Designing a minibinder against Vibrio ribosomal protein L29

The target was L29, a protein of the 50S ribosomal subunit of Vibrio. Its binding site ran along a helix bearing both hydrophobic and basic side chains, and took in the N-terminal loop and the C-terminal end of the chain.

Target sequence: MAAYSLTQEQKIQGLEKLKQVKANLKESRLRTLLSDRAVLVEKGENSQSTIEQSKLKRQIKLIDLEASRLKQRWN

Starting minibinder, 70 residues: MKEILRLLEEIQEYEDRISSESFEEISEIFEAIEVILEELINTDDPDEEEVALQIAAQLLRRILRILKEN

Predicted structure:
Amino acid sequence: MAAYSLTQEQKIQGLEKLKQVKANLKESRLRTLLSDRAVLVEKGENSQSTIEQSKLKRQIKLIDLEASRLKQRWN
Amino acid sequence: MKEILRLLEEIQEYEDRISSESFEEISEIFEAIEVILEELINTDDPDEEEVALQIAAQLLRRILRILKEN
């Protein structure tokens, strides 16, 4: 055994775990964004107000932008 | 390394707490931790290993604090 407290396998395991957790967080956030988006789409379909519909479309665009940033930054 | 793995497991439990406002800070911290762990692979010095693990743990605790406060 070398004098070190860590093996190369342990170091690689740590990096791999970090990447796995980051991927899991990405997927969880994307799922939440898609769920929120679906709620807003449904509200727009049920709305009779042109002002409300425009506001909802803007909120949906913001969700799509956040999803895009997440995919770009965490990939 | 056991502490790093434990902290990562705990962070995963708060996975639904990432907000638009905290995303940039958490991303920057993850990037710093990735650099530290990549450099750890190339380190042979036990004292340097211990410092790297301490810094990574502190950064992971920062992520966890952000998630718990959101």

Every structure and outcome described here came from computation, and no binding was measured.

In the starting model, the binder's first helix lay against target K17, V21 and N24. Its second helix ran the length of the site, from target R73 and W74 past L18 to K11, and its third reached target L6 and K11. Each variant was made from, and compared with, the best design so far, called the parent sequence.

L5M/F23M left predicted affinity about the same. Methionine at binder position 5 rested against target K17 as leucine had. In the second helix, F23 had touched target R69, L70, R73 and W74, whereas M23 kept only L70 and W74. A flexible hydrophobic side chain apparently sufficed there, but without a gain the mutations were not kept.

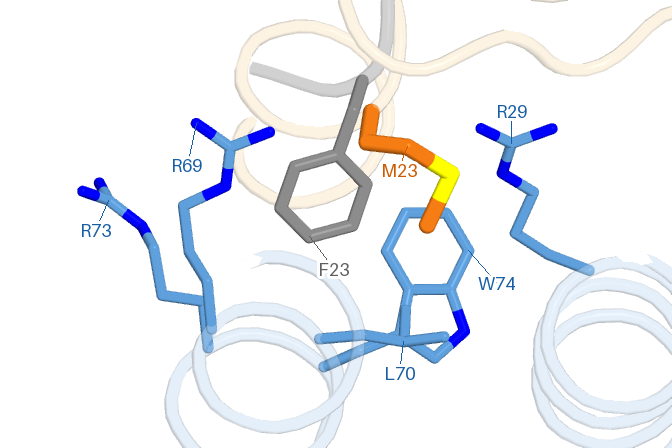
F23M beside target R29, R69, L70, R73 and W74, with the old side chain gray, the new one orange and target residues blue. These views use one predicted model apiece and draw its polar contacts as dashes; the description keeps to bonds found in a majority of the models.

S20R/F23M/L40V came out level with the parent sequence in the prediction. Binder S20 traded its hydrogen bond to target E66 for a packing contact through arginine, and M23 lay among target R29, L70 and W74. The shorter V40 no longer reached target L6 but kept the backbone hydrogen bond to K11.

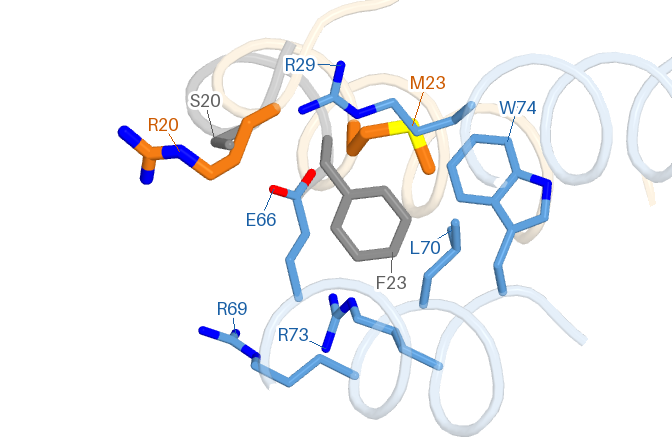
F23M and S20R with target R29, E66, R69, L70, R73 and W74.

T43W/D44N, in the loop after the second helix, was neither favored nor disfavored by the calculation. Position 43 bonded to target K11 through its backbone, so the large indole added no steady contact. N44 only grazed target S5 and K11.

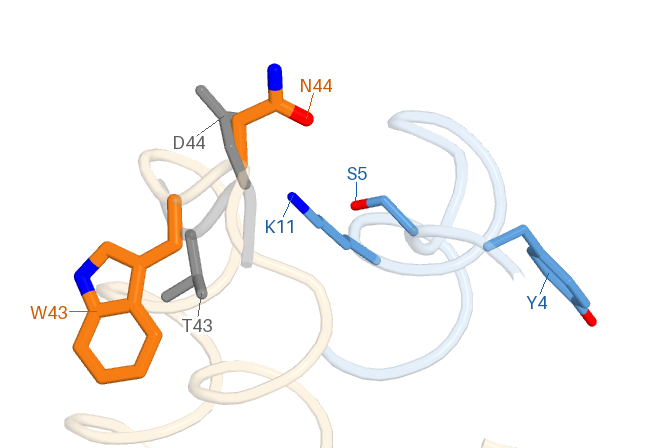
T43W and D44N near target Y4, S5 and K11.

E28Q/E38K was expected to have little effect on affinity. Both positions were in the second helix: 28 stayed at the fringe of target R73, and 38 leaned on target L15 whichever its charge. That contact probably used the aliphatic stem common to glutamate and lysine.

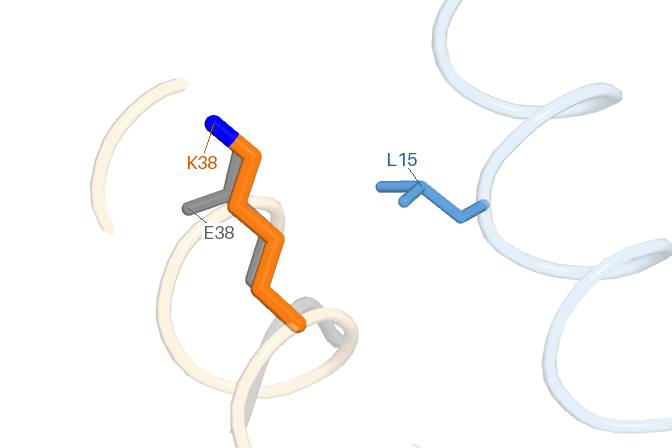
E38K next to target L15.

With S19A/E24D/E49R, predicted affinity decreased. In the third helix, E49 had lain against target L6 and formed a salt bridge with K11. Arginine instead put a positive charge beside that lysine, and binder L53 also lost target L6. D24 kept the bridge to target R69 but not R73, while position 19 had little contact to lose. The charge reversal seemed the likeliest cause, though it was not tested alone.

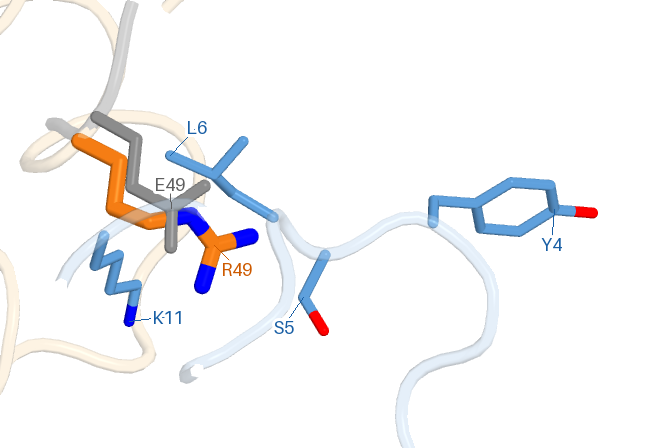
E49R with target Y4, S5, L6 and K11.

E15K/I18L/E24V made no appreciable difference to the prediction. In the loop after the first helix, K15 added contact with target L25 but approached the like-charged R31. Leucine at 18 touched target L25, R29 and W74 without the former backbone bond to R29. V24 gave up the salt bridges to target R69 and R73, while binder E28 picked up R73. Gains and losses may have cancelled.

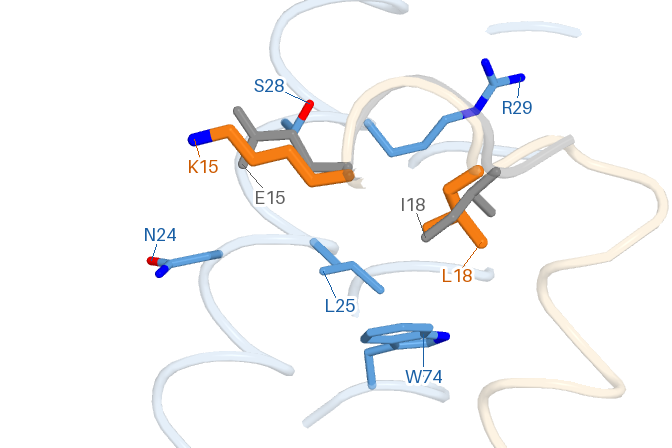
I18L and E15K among target N24, L25, S28, R29 and W74.

For Q12N/S20R/L40V, predicted affinity held steady. Asparagine in the first helix preserved glutamine's hydrogen bond to target N24 and its contact with V21, and R20 and V40 behaved as before. Binder E24 lost both salt bridges and binder R17 gained one with target D36, suggesting that these peripheral ion pairs were replaceable.

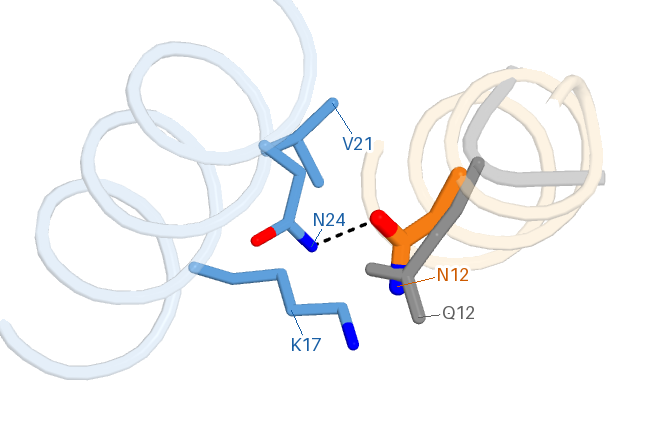
Q12N with target K17, V21 and N24, the old binder laid onto the new pose.

S27A/P46E came out neither ahead nor behind in the prediction. Alanine in the second helix lost serine's hydrogen bond to target W74 and its contact with R73, but still sat against the indole, so the hydroxyl appeared dispensable. E46, in the third helix, merely brushed target S5.

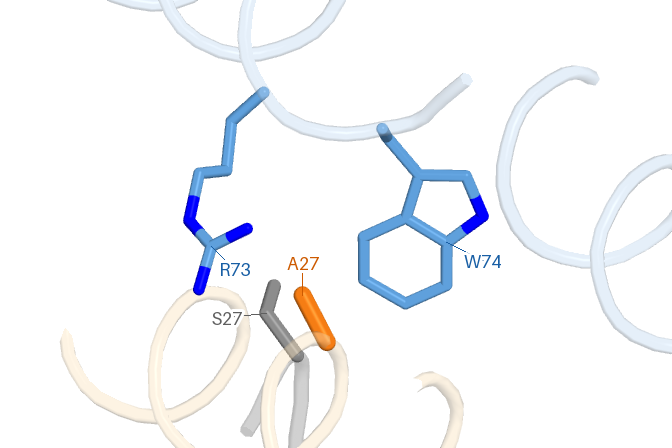
S27A beside target R73 and W74.

I18T/F23R/F30T was disfavored by the calculation. Binder F30 had covered target L18, L25 and W74 from the second helix, and threonine scarcely reached the surface. R23 left target L70 and W74 and formed a salt bridge with E66, close to the positive R29. T18 largely withdrew from target L25. The combined loss of hydrophobic contact probably outweighed the new ion pair.

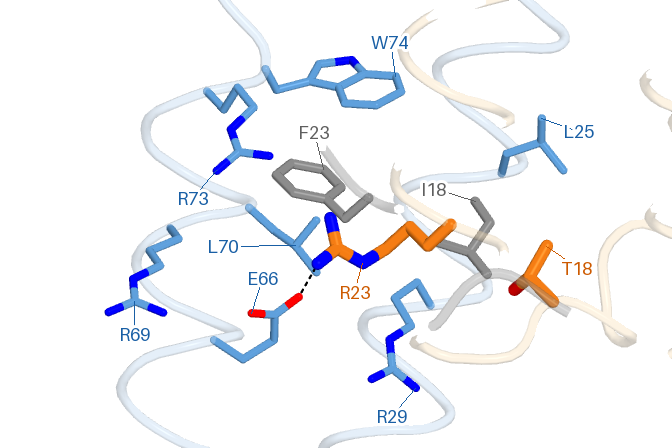
F23R and I18T with target L25, R29, E66, R69, L70, R73 and W74.

L5M/L8V/F30L came out behind in the prediction, although every replacement was hydrophobic. V8, in the first helix, kept target K17 but lost L18 and V21. L30 touched target L18 and K22 but no longer L25 or W74. M5 added target Q13, while binder E9 and Q12 lost their polar links to target K17 and N24. Since L5M had been tolerated earlier, the smaller side chains at 8 and 30 were the stronger suspects.

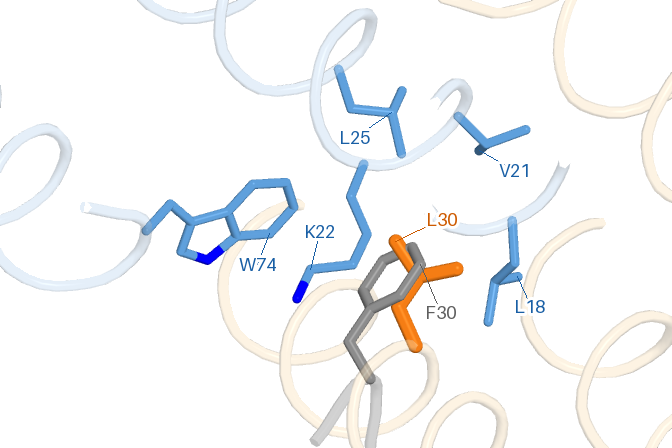
F30L against target L18, V21, K22, L25 and W74.

S19R/E34K/E49K was expected to reduce affinity sharply. The binder could not be placed reliably, so no new contacts could be read. In the parent sequence, E34 and E49 had formed salt bridges with target K22 and K11, respectively, and reversing both charges plausibly turned attraction into repulsion. Position 19 had also been near a basic residue, target R29.

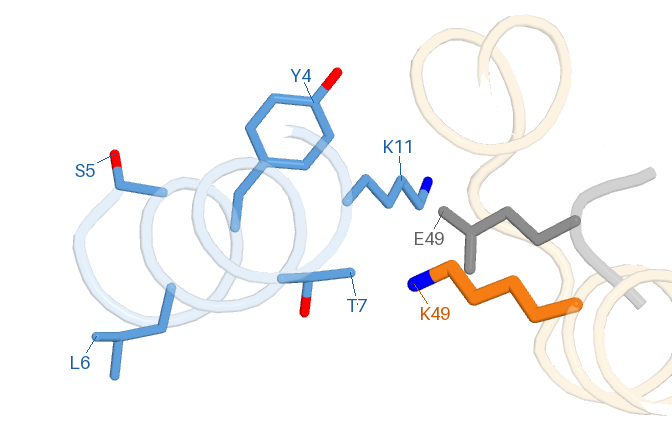
E49K with target Y4, S5, L6, T7 and K11.

D16T/D45Q/E49F decreased predicted affinity. Loop positions 16 and 45 had little or no target contact before or after. F49 still lay against target L6 and K11 but could not form the salt bridge, and binder L40 slipped off target L6. Packing alone seemed a poor substitute for the carboxylate, although removing three acids facing a basic site may also have mattered.

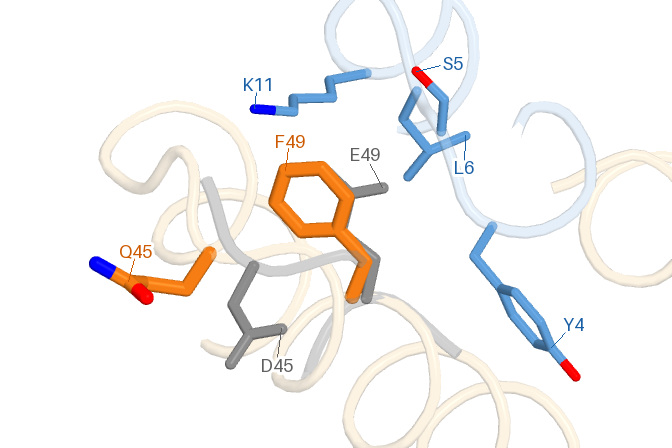
E49F and D45Q near target Y4, S5, L6 and K11.

E15A/I18T left the prediction essentially unchanged. T18 kept the backbone hydrogen bond to target R29 but released L25, which binder A15, I11 and F23 now touched. A15 also bonded to target S28 through the backbone. Neighbouring residues apparently made up for the missing isoleucine.

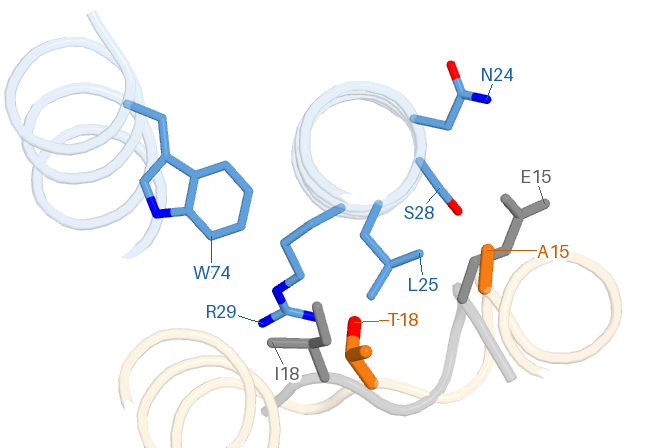
E15A and I18T with target N24, L25, S28, R29 and W74.

F30R/E49D was strongly disfavored by the calculation, which found no dependable arrangement of the complex. Arginine would have brought a charge onto the hydrophobic patch of target L18, L25 and W74, and aspartate may have been too short to pair well with target K11. Their contributions could not be separated.

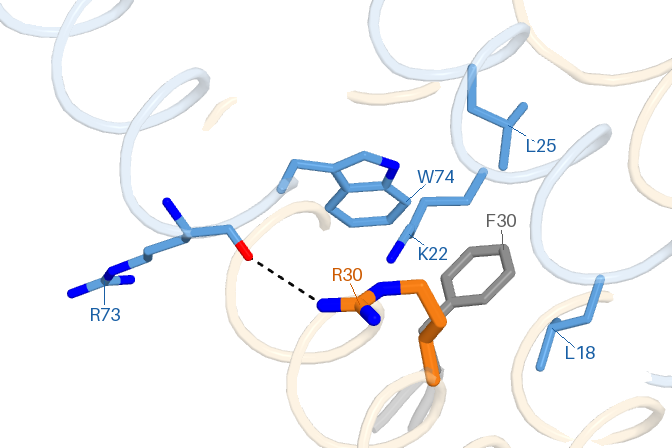
F30R with target L18, K22, L25, R73 and W74.

M1L/D44K fell behind the parent sequence in the prediction. At the binder's N terminus, leucine kept target L6 but exchanged G14 for Q10, and binder L40 lost target L6. Position 44 made no steady contact with either charge. These small shifts did not clearly explain the result.

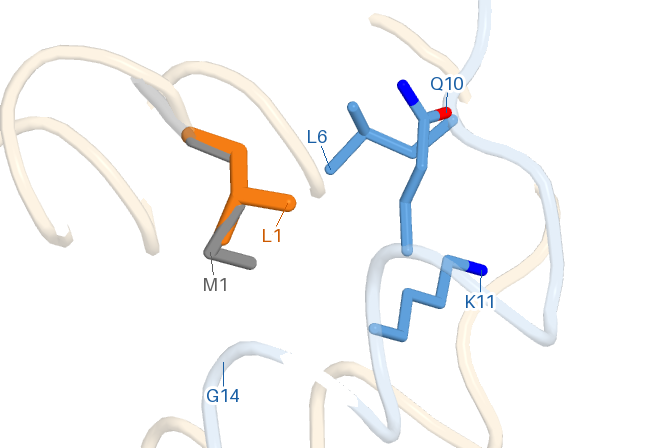
M1L near target L6, Q10, K11 and G14.

With E15R/E31D/N70Q, predicted affinity increased, and this variant became the parent sequence. In the second helix, E31 had paired with target R73; the shorter D31 instead formed a salt bridge with target K22 and a hydrogen bond to W74, linking two parts of the site. R15 added target L25 to its contact with S28, and binder F23 spread onto target L25, K26 and R29. Some contacts went, including binder S27's hydrogen bond to target W74. Q70 stayed off the interface, so D31 and R15 were the likelier contributors, though neither was isolated.

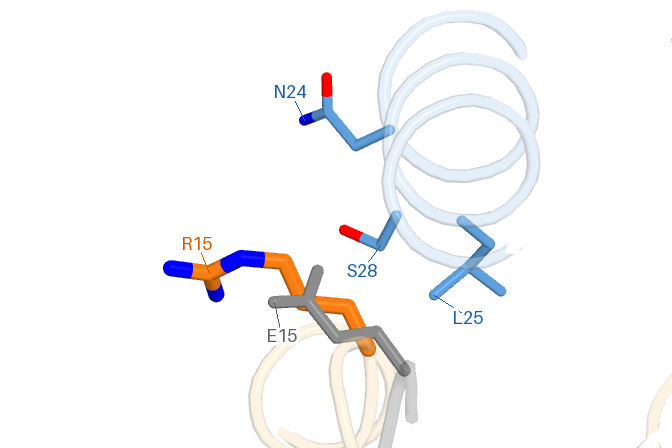
E15R beside target N24, L25 and S28.

L8F/E9G/F30G was expected to reduce affinity relative to this new parent sequence. F8 touched target K17, L18 and V21 just as leucine had. G9 lost the salt bridge to target K17, and G30 all but abandoned a patch comprising target L18, V21, K22, L25 and W74. Besides removing contacts, the glycines may have destabilized their helices.

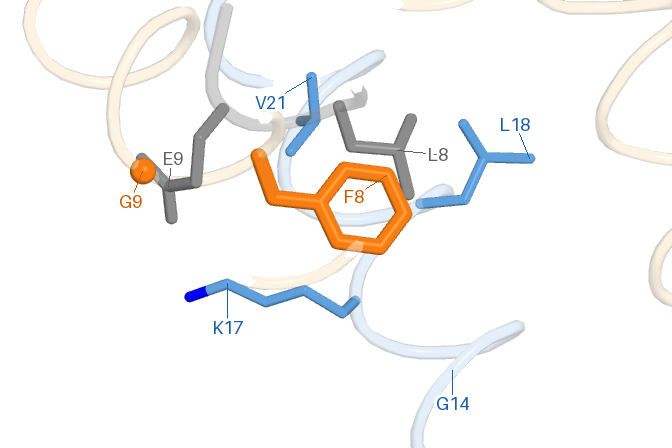
L8F and E9G with target G14, K17, L18 and V21.

L8F/F23K came out far behind in the prediction. F8 again preserved leucine's contacts, but K23 retained only target R29, losing L25, K26, L70, R73 and W74. The nearby hydrogen bonds from binder I18 and S20 to target R29 and E66 also disappeared. This pointed to lysine as a poor fit for a hydrophobic patch with a basic rim, although a cost from L8F could not be excluded.

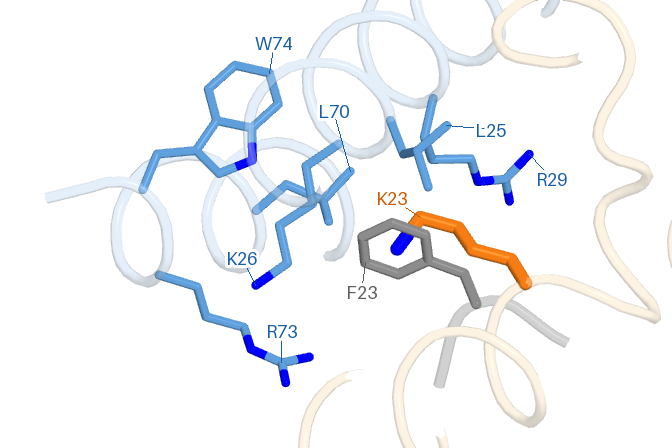
F23K among target L25, K26, R29, L70, R73 and W74.

Q12N/I18T was favored by the calculation and was carried forward. N12 kept the hydrogen bond to target N24 and the contact with V21, while T18 kept the backbone bond to target R29 and let go of L25. Around them, binder I11 reached target V21, and binder R15 gained contact with target N24 and a backbone bond to S28. Each mutation had appeared earlier without benefit, so the gain may have depended on their pairing or on the new background, perhaps by letting R15 settle closer.

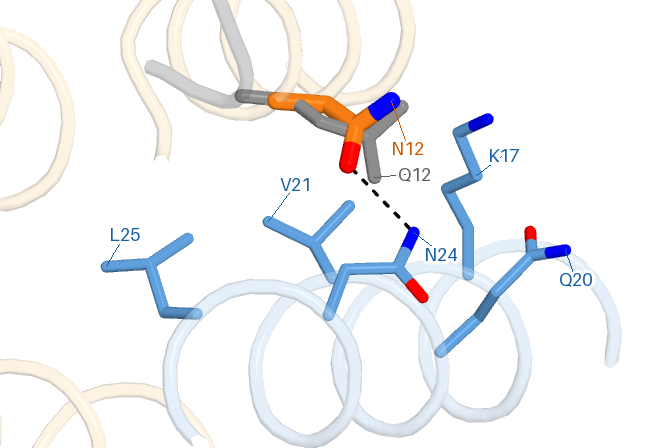
Q12N with target K17, Q20, V21, N24 and L25.

The best design overall thus carried Q12N/E15R/I18T/E31D/N70Q. It came out far ahead of the start in the prediction, with a confidently modelled interface.

Final sequence: MKEILRLLEEINEYRDRTSSESFEEISEIFDAIEVILEELINTDDPDEEEVALQIAAQLLRRILRILKEQ

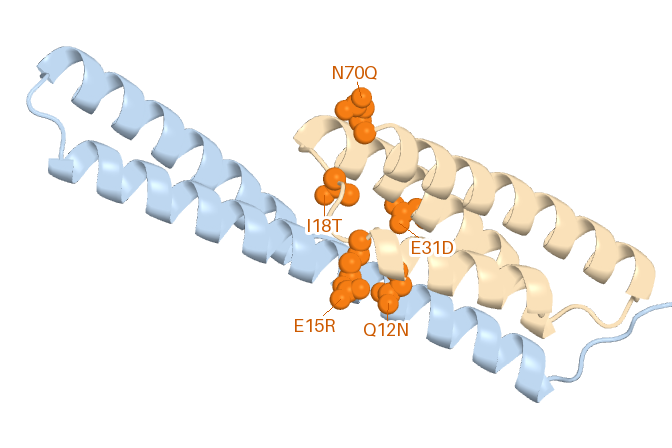
The final complex, with the target pale blue, the binder pale orange and the side chains that differ from the start as orange spheres.

Taken together, the predictions favored a hydrophobic strip on the binder, flanked by acids facing the target's lysines. Phenylalanine at binder position 30 covered target L18 and W74, and every variant replacing it fell behind, even with leucine. Position 23 suited a large nonpolar side chain against target L70 and W74, with methionine tolerated in place of phenylalanine. Binder L8, I33, L37 and I41 continued the strip over target V21, L18 and L15, though only L8 was varied. The favored design paired binder E49 with target K11, D31 and E34 with target K22, and E9 with target K17. It also combined binder N12, R15 and T18, which hydrogen-bonded to target N24, S28 and R29, the latter two through the backbone.

Binder positions 20, 27, 28, 38, 40 and 43 accepted the substitutions tried. Because mutations always came in groups, individual preferences remained inferences, but the calculations argued against a positive charge at 23, 30 or 49, against smaller side chains at 8 and 30, and against giving up the salt bridges to the target's lysines.